Our target was a histidine kinase from Methylobacteriaceae, or possibly one domain of it: MSNVVPFLRRPAAPPVVVTDVVAVADDLFALLEQLELVSARAAAMGRPAREVERTVQNLLDAVTAVERALDCIGEGDEAGQAR

The site was a helical surface mixing hydrophobic, polar and charged side chains, and the starting binder was this nanobody: QVQLQESGGGLVQAGGSLRLSCAASGRTSSIFAIGWFRQAPGKEREFVATIIWKRGLTYYTDSVKGRFTISRDNAKNTVYLQMNSLKPDDTAVYYCAALLEAGGTIFDQEDYDYWGQGTQVTVSS

Structure prediction before any mutation:
Amino acid sequence: MSNVVPFLRRPAAPPVVVTDVVAVADDLFALLEQLELVSARAAAMGRPAREVERTVQNLLDAVTAVERALDCIGEGDEAGQAR
Amino acid sequence: QVQLQESGGGLVQAGGSLRLSCAASGRTSSIFAIGWFRQAPGKEREFVATIIWKRGLTYYTDSVKGRFTISRDNAKNTVYLQMNSLKPDDTAVYYCAALLEAGGTIFDQEDYDYWGQGTQVTVSS
Repeated sequence: MSNVVPFLRRPAAPPVVVTDVVAVADDLFALLEQLELVSARAAAMGRPAREVERTVQNLLDAVTAVERALDCIGEGDEAGQAR
Repeated sequence: QVQLQESGGGLVQAGGSLRLSCAASGRTSSIFAIGWFRQAPGKEREFVATIIWKRGLTYYTDSVKGRFTISRDNAKNTVYLQMNSLKPDDTAVYYCAALLEAGGTIFDQEDYDYWGQGTQVTVSS
């Protein structure tokens, strides 16, 4: 498991995760949970309505972007789906 | 295509309660959010509450917080608006609306793609 021949520069840390895809998915789910908590706090932050709505909408857009990232996981495993 | 049908409107005295229903049919898997909007006579339609279809996140306009609750019954593709402690100022036609694609603004009526016909809520003093 150890020793690689150092020929050119090497990554600083070896992989320690059996499946990087699982780790990324887990992190994205944890991020969703945090974004949802923050959006609920923002909805209650006692500021003018338009400021609250704009803040909440941006947080919701972030939730959506993370969900889209989760939907992309696994696309490279399908044969014939180049790009 | 998504079709929406409201029900549950009516006449109620101040302090009373009503529950509105919005039944969604058609391509409901495309729904991102279901919102409630209301229009009082002579006023512009305004945002009331929205629920995010998949995640169940809810948002309310300030004047209804603590009095109204939006919820979803996953088994029936139906969204409810429980309205408690009703006031005469809540008198309006209530519309449910569907926003299909993420990227629209859940607070702005012009971003919602499909609309119900509306149901009248009248709160007498």

Residues are numbered sequentially along each chain, not by an antibody scheme. Nothing here was measured; every structure and effect was predicted. The nanobody engaged mainly through its CDR2 and CDR3 loops, and each variant was made from the current lead, initially this starting design.

The first substitution was Arg55 to Asp, in CDR2, where arginine formed salt bridges with the target's Glu36 and Glu67. According to the prediction, it made the binder far worse at holding the target. No reliable pose emerged, probably because the two glutamates repelled another negative charge.

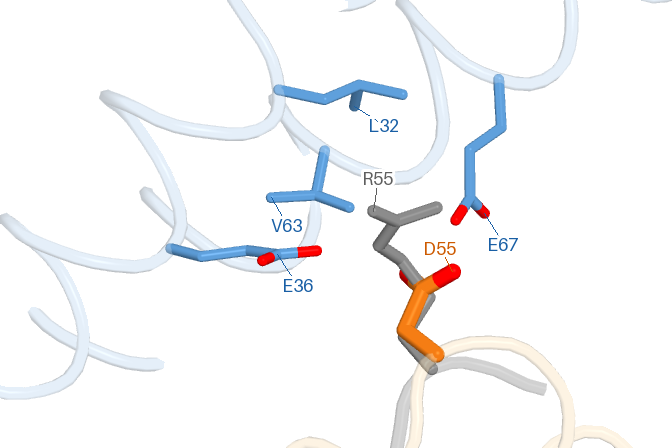
Arg55 to Asp near target Glu36 and Glu67, with the old side chain gray, the new one orange and target residues blue. Throughout, dashed lines are the polar contacts of just the one model drawn; the text counts only contacts that most of the models share.

Tyr59 to Trp replaced a CDR2 ring that hydrogen-bonded to the target's Ser39 and rested against Val56. This variant's predicted affinity was lower than the current lead's. Its placement was uncertain, though the larger ring may have been hard to accommodate.

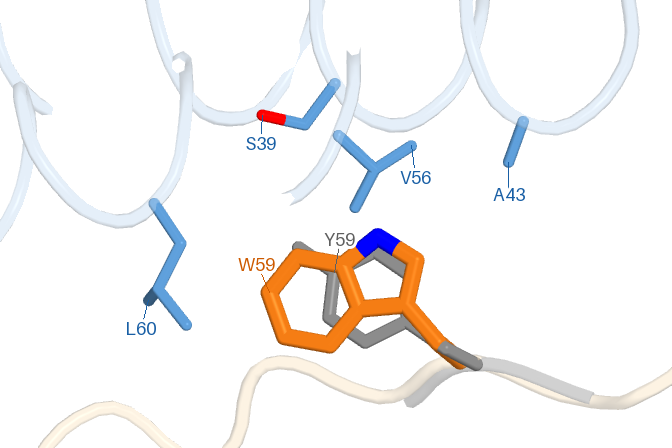
Tyr59 to Trp, with target Ser39, Ala43, Val56 and Leu60.

In CDR3, Phe107 to Asn removed a ring lying against the target's Glu53, Val56 and Gln57. The computed effect on binding was a large reduction. The binder could not be placed with confidence; presumably a small amide could not replace that broad packing surface.

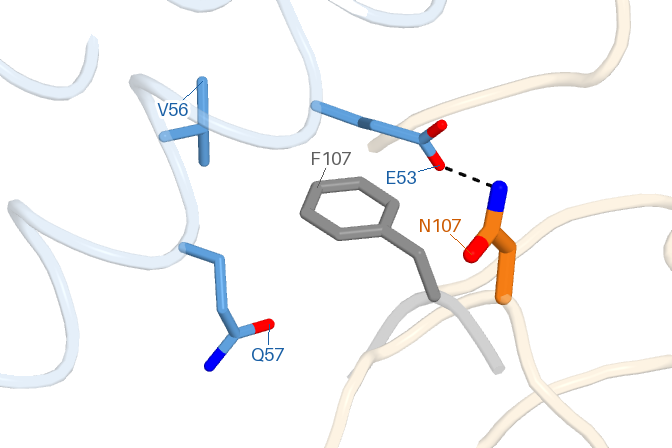
Phe107 to Asn, with target Glu53, Val56 and Gln57.

Nearby, Thr105 to Ile changed a residue touching the target's Gln57. By prediction, the binder held on no better or worse. Isoleucine kept that contact, suggesting the hydroxyl was dispensable, while the binder's Ala102 lost contact with target Thr64. The starting design remained the lead.

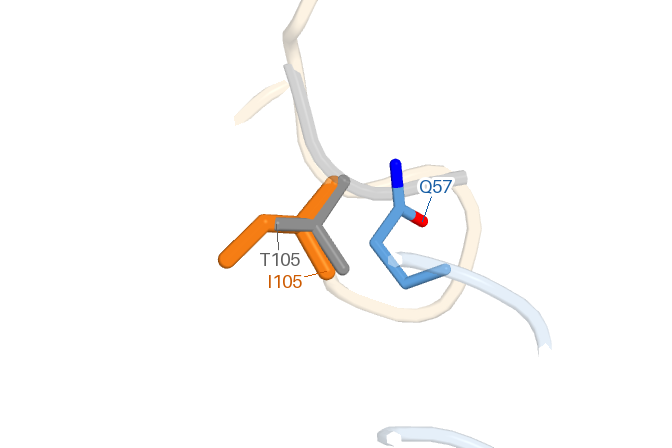
Thr105 to Ile, beside target Gln57.

Back in CDR2, the binder's Leu57, which leaned on target Glu36, went to Met. The modelled affinity was higher, and this became the current lead. Although the Ala102 contact with target Thr64 was lost, methionine kept Glu36 and also reached Leu60 and Val63. Its longer, flexible chain probably covered more hydrophobic surface.

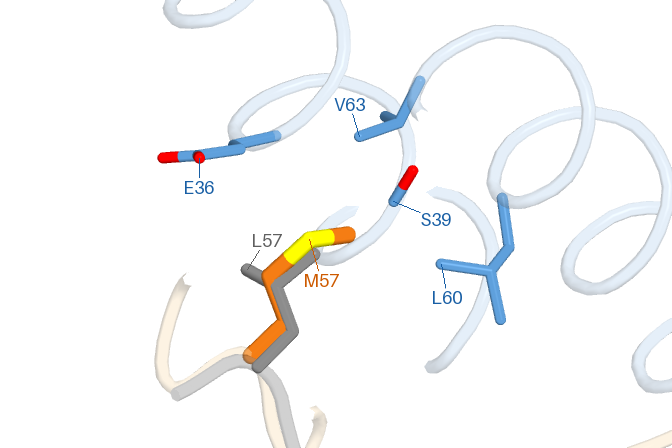
Leu57 to Met, with target Glu36, Leu60 and Val63.

In CDR1, Phe32 to Met replaced a ring that had initially touched target Leu60. The predicted effect on binding was neutral, so phenylalanine stayed. Methionine only grazed target Thr64, while the binder's Lys54 and Tyr59 gained contacts with target Glu67 and Ala43, respectively, without evident net benefit.

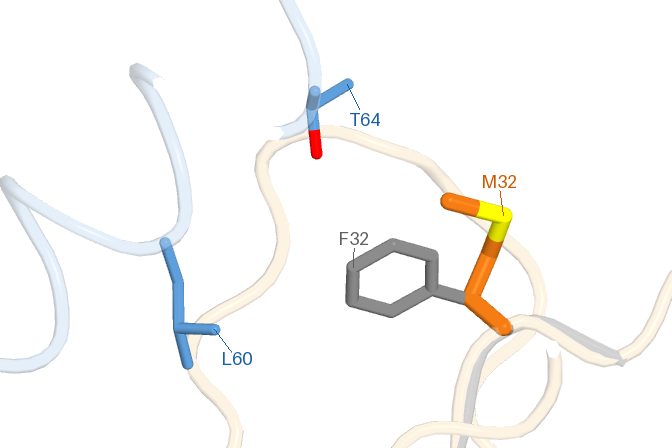
Phe32 to Met, with target Leu60 and Thr64.

Met57 to Gln altered the side chain now spanning the target's Glu36, Leu60 and Val63. The prediction was a poorer hold than the current lead's. Glutamine retained only Glu36, suggesting that methionine's nonpolar character mattered as well as its length.

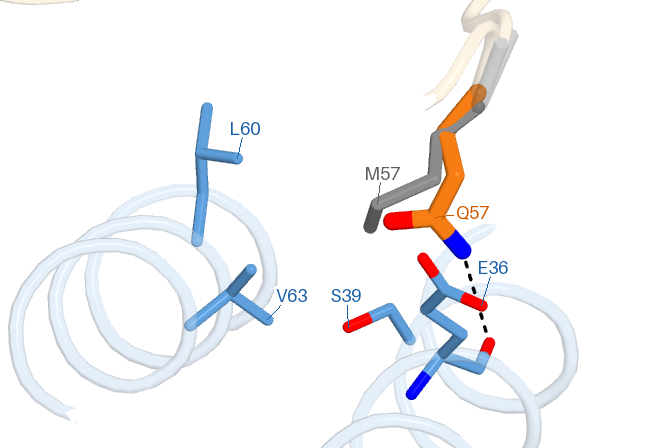
Met57 to Gln, with target Glu36, Leu60 and Val63.

Phe107 to Gln replaced the ring covering target Glu53 and Val56. Computed affinity was far lower, and no dependable pose was found. A longer amide apparently stood in for the ring no better than asparagine had.

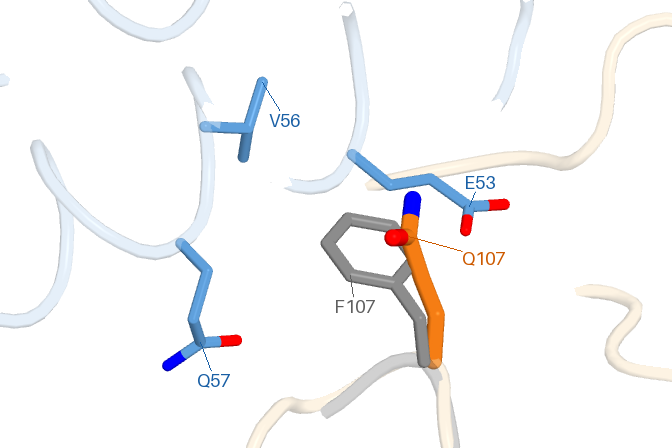
Phe107 to Gln, overlaid on the earlier design's pose, with target Glu53, Val56 and Gln57.

Tyr59 to Phe took the hydroxyl off a ring that, in the current lead, contacted only target Val56. The predicted effect on binding was an improvement, and the substitution was carried forward. Phenylalanine met the target's Ser39, Ala43, Val56 and Leu60, perhaps settling more snugly without a polar group to bury.

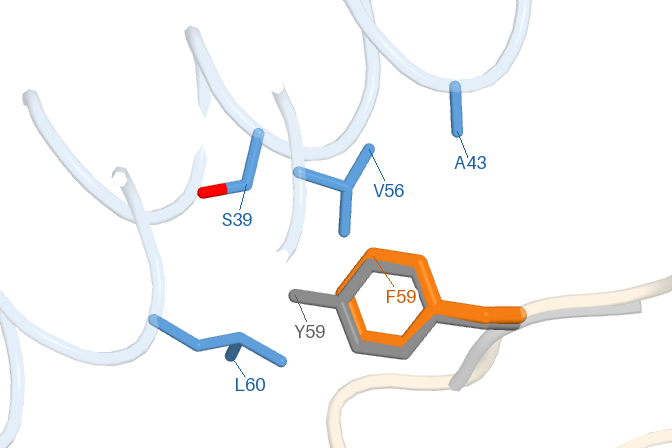
Tyr59 to Phe, with target Ser39, Ala43, Val56 and Leu60.

Phe32 to Leu changed a residue that by now only brushed target Thr64. According to the prediction, the grip was about the same, and the lead stood. Leucine made no lasting contact, suggesting a peripheral position. Elsewhere, binder Lys54 touched target Glu67, and binder Asp108 approached the similarly charged target Glu53.

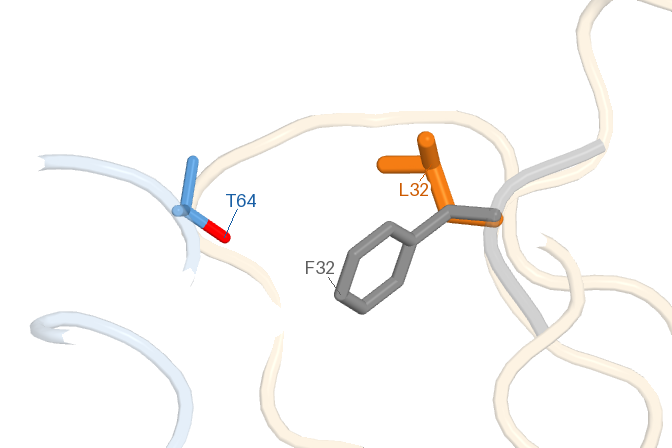
Phe32 to Leu, with target Thr64.

Phe107 to Tyr added a hydroxyl to the ring against target Glu53 and Val56. Expected affinity roughly matched that of the current lead, which was retained. Both contacts survived, and alongside the two amides, this suggested that the aromatic ring was what counted.

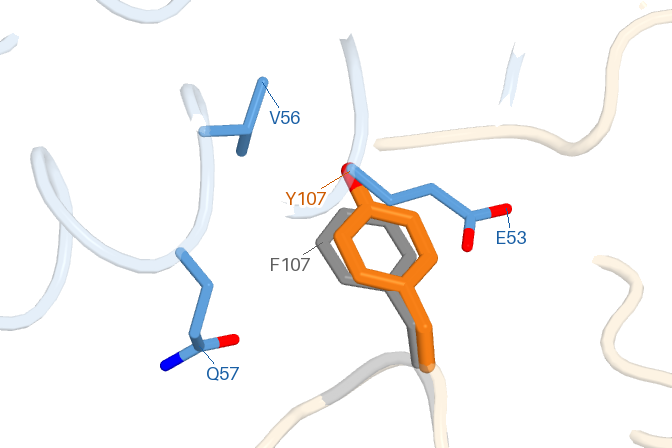
Phe107 to Tyr, with target Glu53, Val56 and Gln57.

Phe59 to Trp enlarged the ring nestled among the target's Ser39, Ala43, Val56 and Leu60. The modelled effect on binding was a reduction. Tryptophan kept only Val56 and Leu60, while the binder's Arg55 and Met57 lost packing against target Glu36 and Leu60, respectively. Again, it looked too bulky.

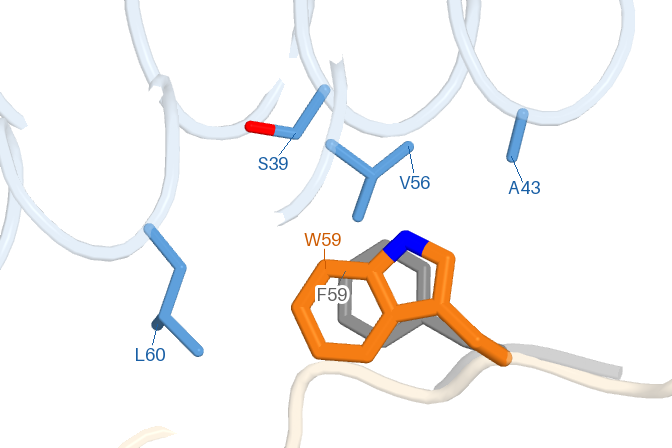
Phe59 to Trp, with target Ser39, Ala43, Val56 and Leu60.

Thr105 to Arg revisited the residue resting on target Gln57. The prediction had the binder holding on better, and this became the current lead. Arginine still touched Gln57, and the backbone of binder Ala102 regained a hydrogen bond to target Arg68. The loop may have been seated better, but arginine's own contacts did not explain the gain.

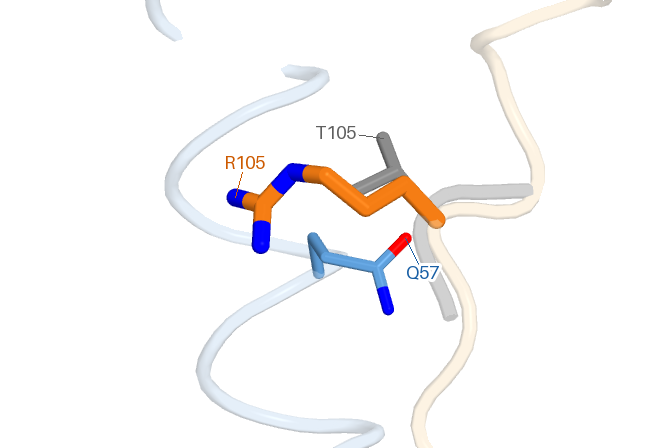
Thr105 to Arg, beside target Gln57.

Arg55 to Lys kept the charge of a residue that packed against target Leu32, Glu36 and Glu67 and paired with both glutamates. Predicted affinity fell below the current lead's. Lysine preserved both salt bridges but packed only against Glu36, so arginine's broad, flat end probably contributed more than charge.

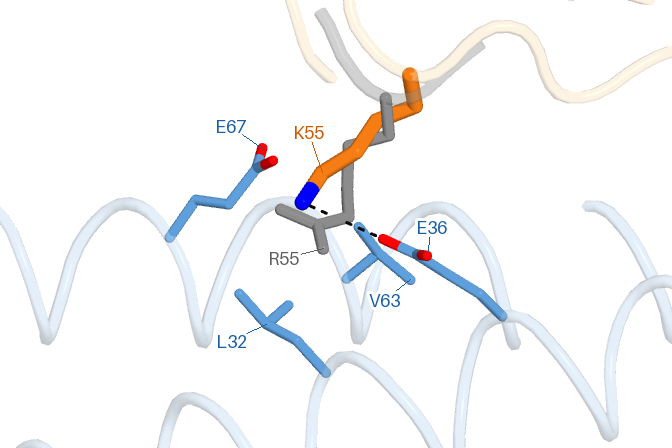
Arg55 to Lys, with target Leu32, Glu36 and Glu67.

Asp108 to Glu lengthened a CDR3 side chain with no consistent target contact. The computed effect on binding was neutral, and aspartate stayed. Glutamate found no stable partner either, which was probably why little changed.

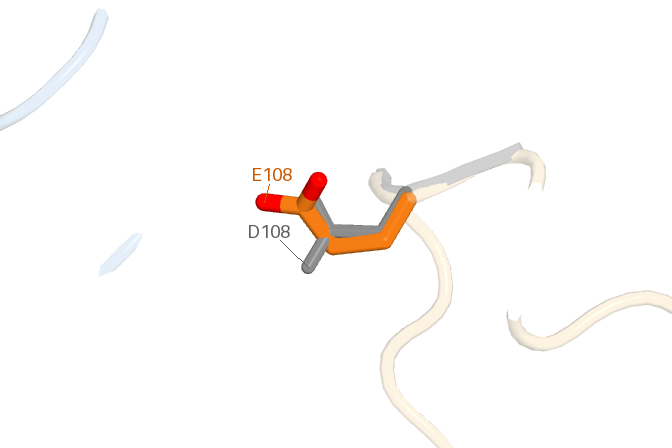
Asp108 to Glu, with no target residue close enough to draw.

Ile52 to Arg put a charge on a CDR2 position touching target Leu60. By prediction, the binder held the target about equally well, and isoleucine stayed. Arginine hydrogen-bonded to target Thr64 and formed a salt bridge with Glu67, gains perhaps offset by lost hydrophobic packing and the cost of shedding water.

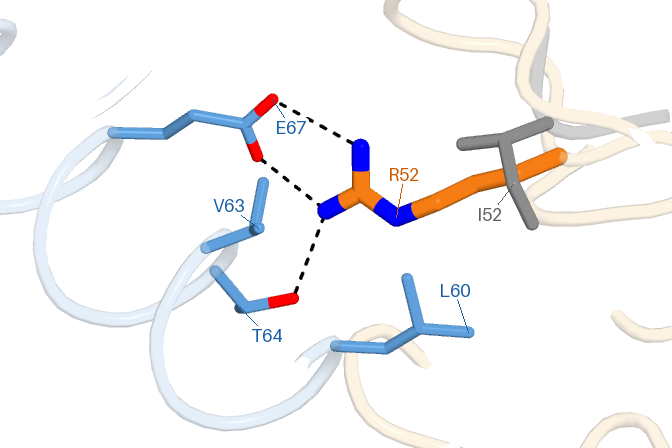
Ile52 to Arg, with target Leu60, Thr64 and Glu67.

Phe32 to Tyr extended the ring that skimmed target Thr64. Modelled affinity was essentially unchanged, as was the lead. Tyrosine made only glancing contact with target Leu60 and Thr64, again fitting a peripheral role, and binder Ala102 lost its hydrogen bond to target Arg68.

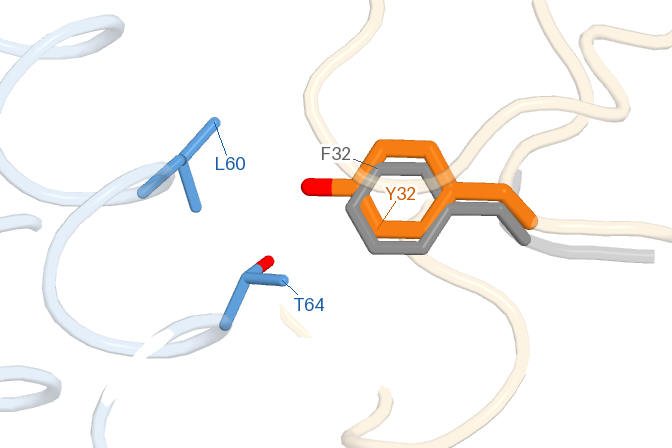
Phe32 to Tyr, with target Leu60 and Thr64.

Gly104 to Val added a branched side chain where the CDR3 backbone hydrogen-bonded to target Gln57. The predicted effect on binding was a large reduction. That bond persisted, while the one from binder Ala102 to target Arg68 disappeared. Since the previous variant had tolerated the same loss, a likelier cause was that the loop needed glycine's conformational freedom.

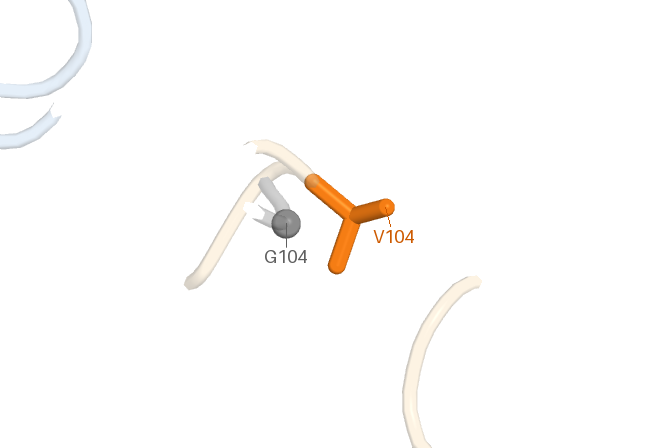
Gly104 to Val, with no target residue near enough to show.

The best design overall therefore combined Leu57 to Met, Tyr59 to Phe and Thr105 to Arg. It was predicted to bind far better than the start, with moderate confidence in its interface.

Its sequence was: QVQLQESGGGLVQAGGSLRLSCAASGRTSSIFAIGWFRQAPGKEREFVATIIWKRGMTFYTDSVKGRFTISRDNAKNTVYLQMNSLKPDDTAVYYCAALLEAGGRIFDQEDYDYWGQGTQVTVSS

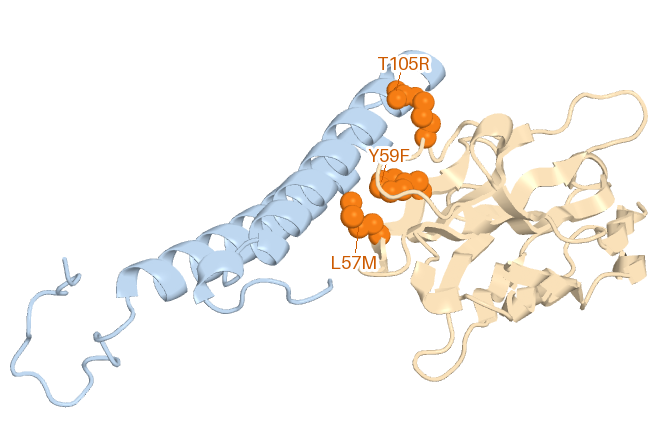
The final complex, with the target pale blue, the binder pale orange and the substituted side chains as orange spheres.

So what did this target want from a binder? In CDR2, the predictions favored arginine at 55, pairing with target Glu36 and Glu67; flexible, nonpolar methionine at 57, reaching target Leu60; and phenylalanine at 59, against target Ser39, Ala43 and Val56. In CDR3, they favored glycine at 104, arginine at 105, and phenylalanine or tyrosine at 107, over target Glu53 and Val56. The backbones of binder Gly104 and Ile106 hydrogen-bonded to target Gln57, while binder positions 32, 52 and 108 tolerated the substitutions tried.

The things to avoid, on these predictions, were an acid or even lysine at 55, polar amides at 57 or 107, an oversized ring at 59, and a branched side chain at 104.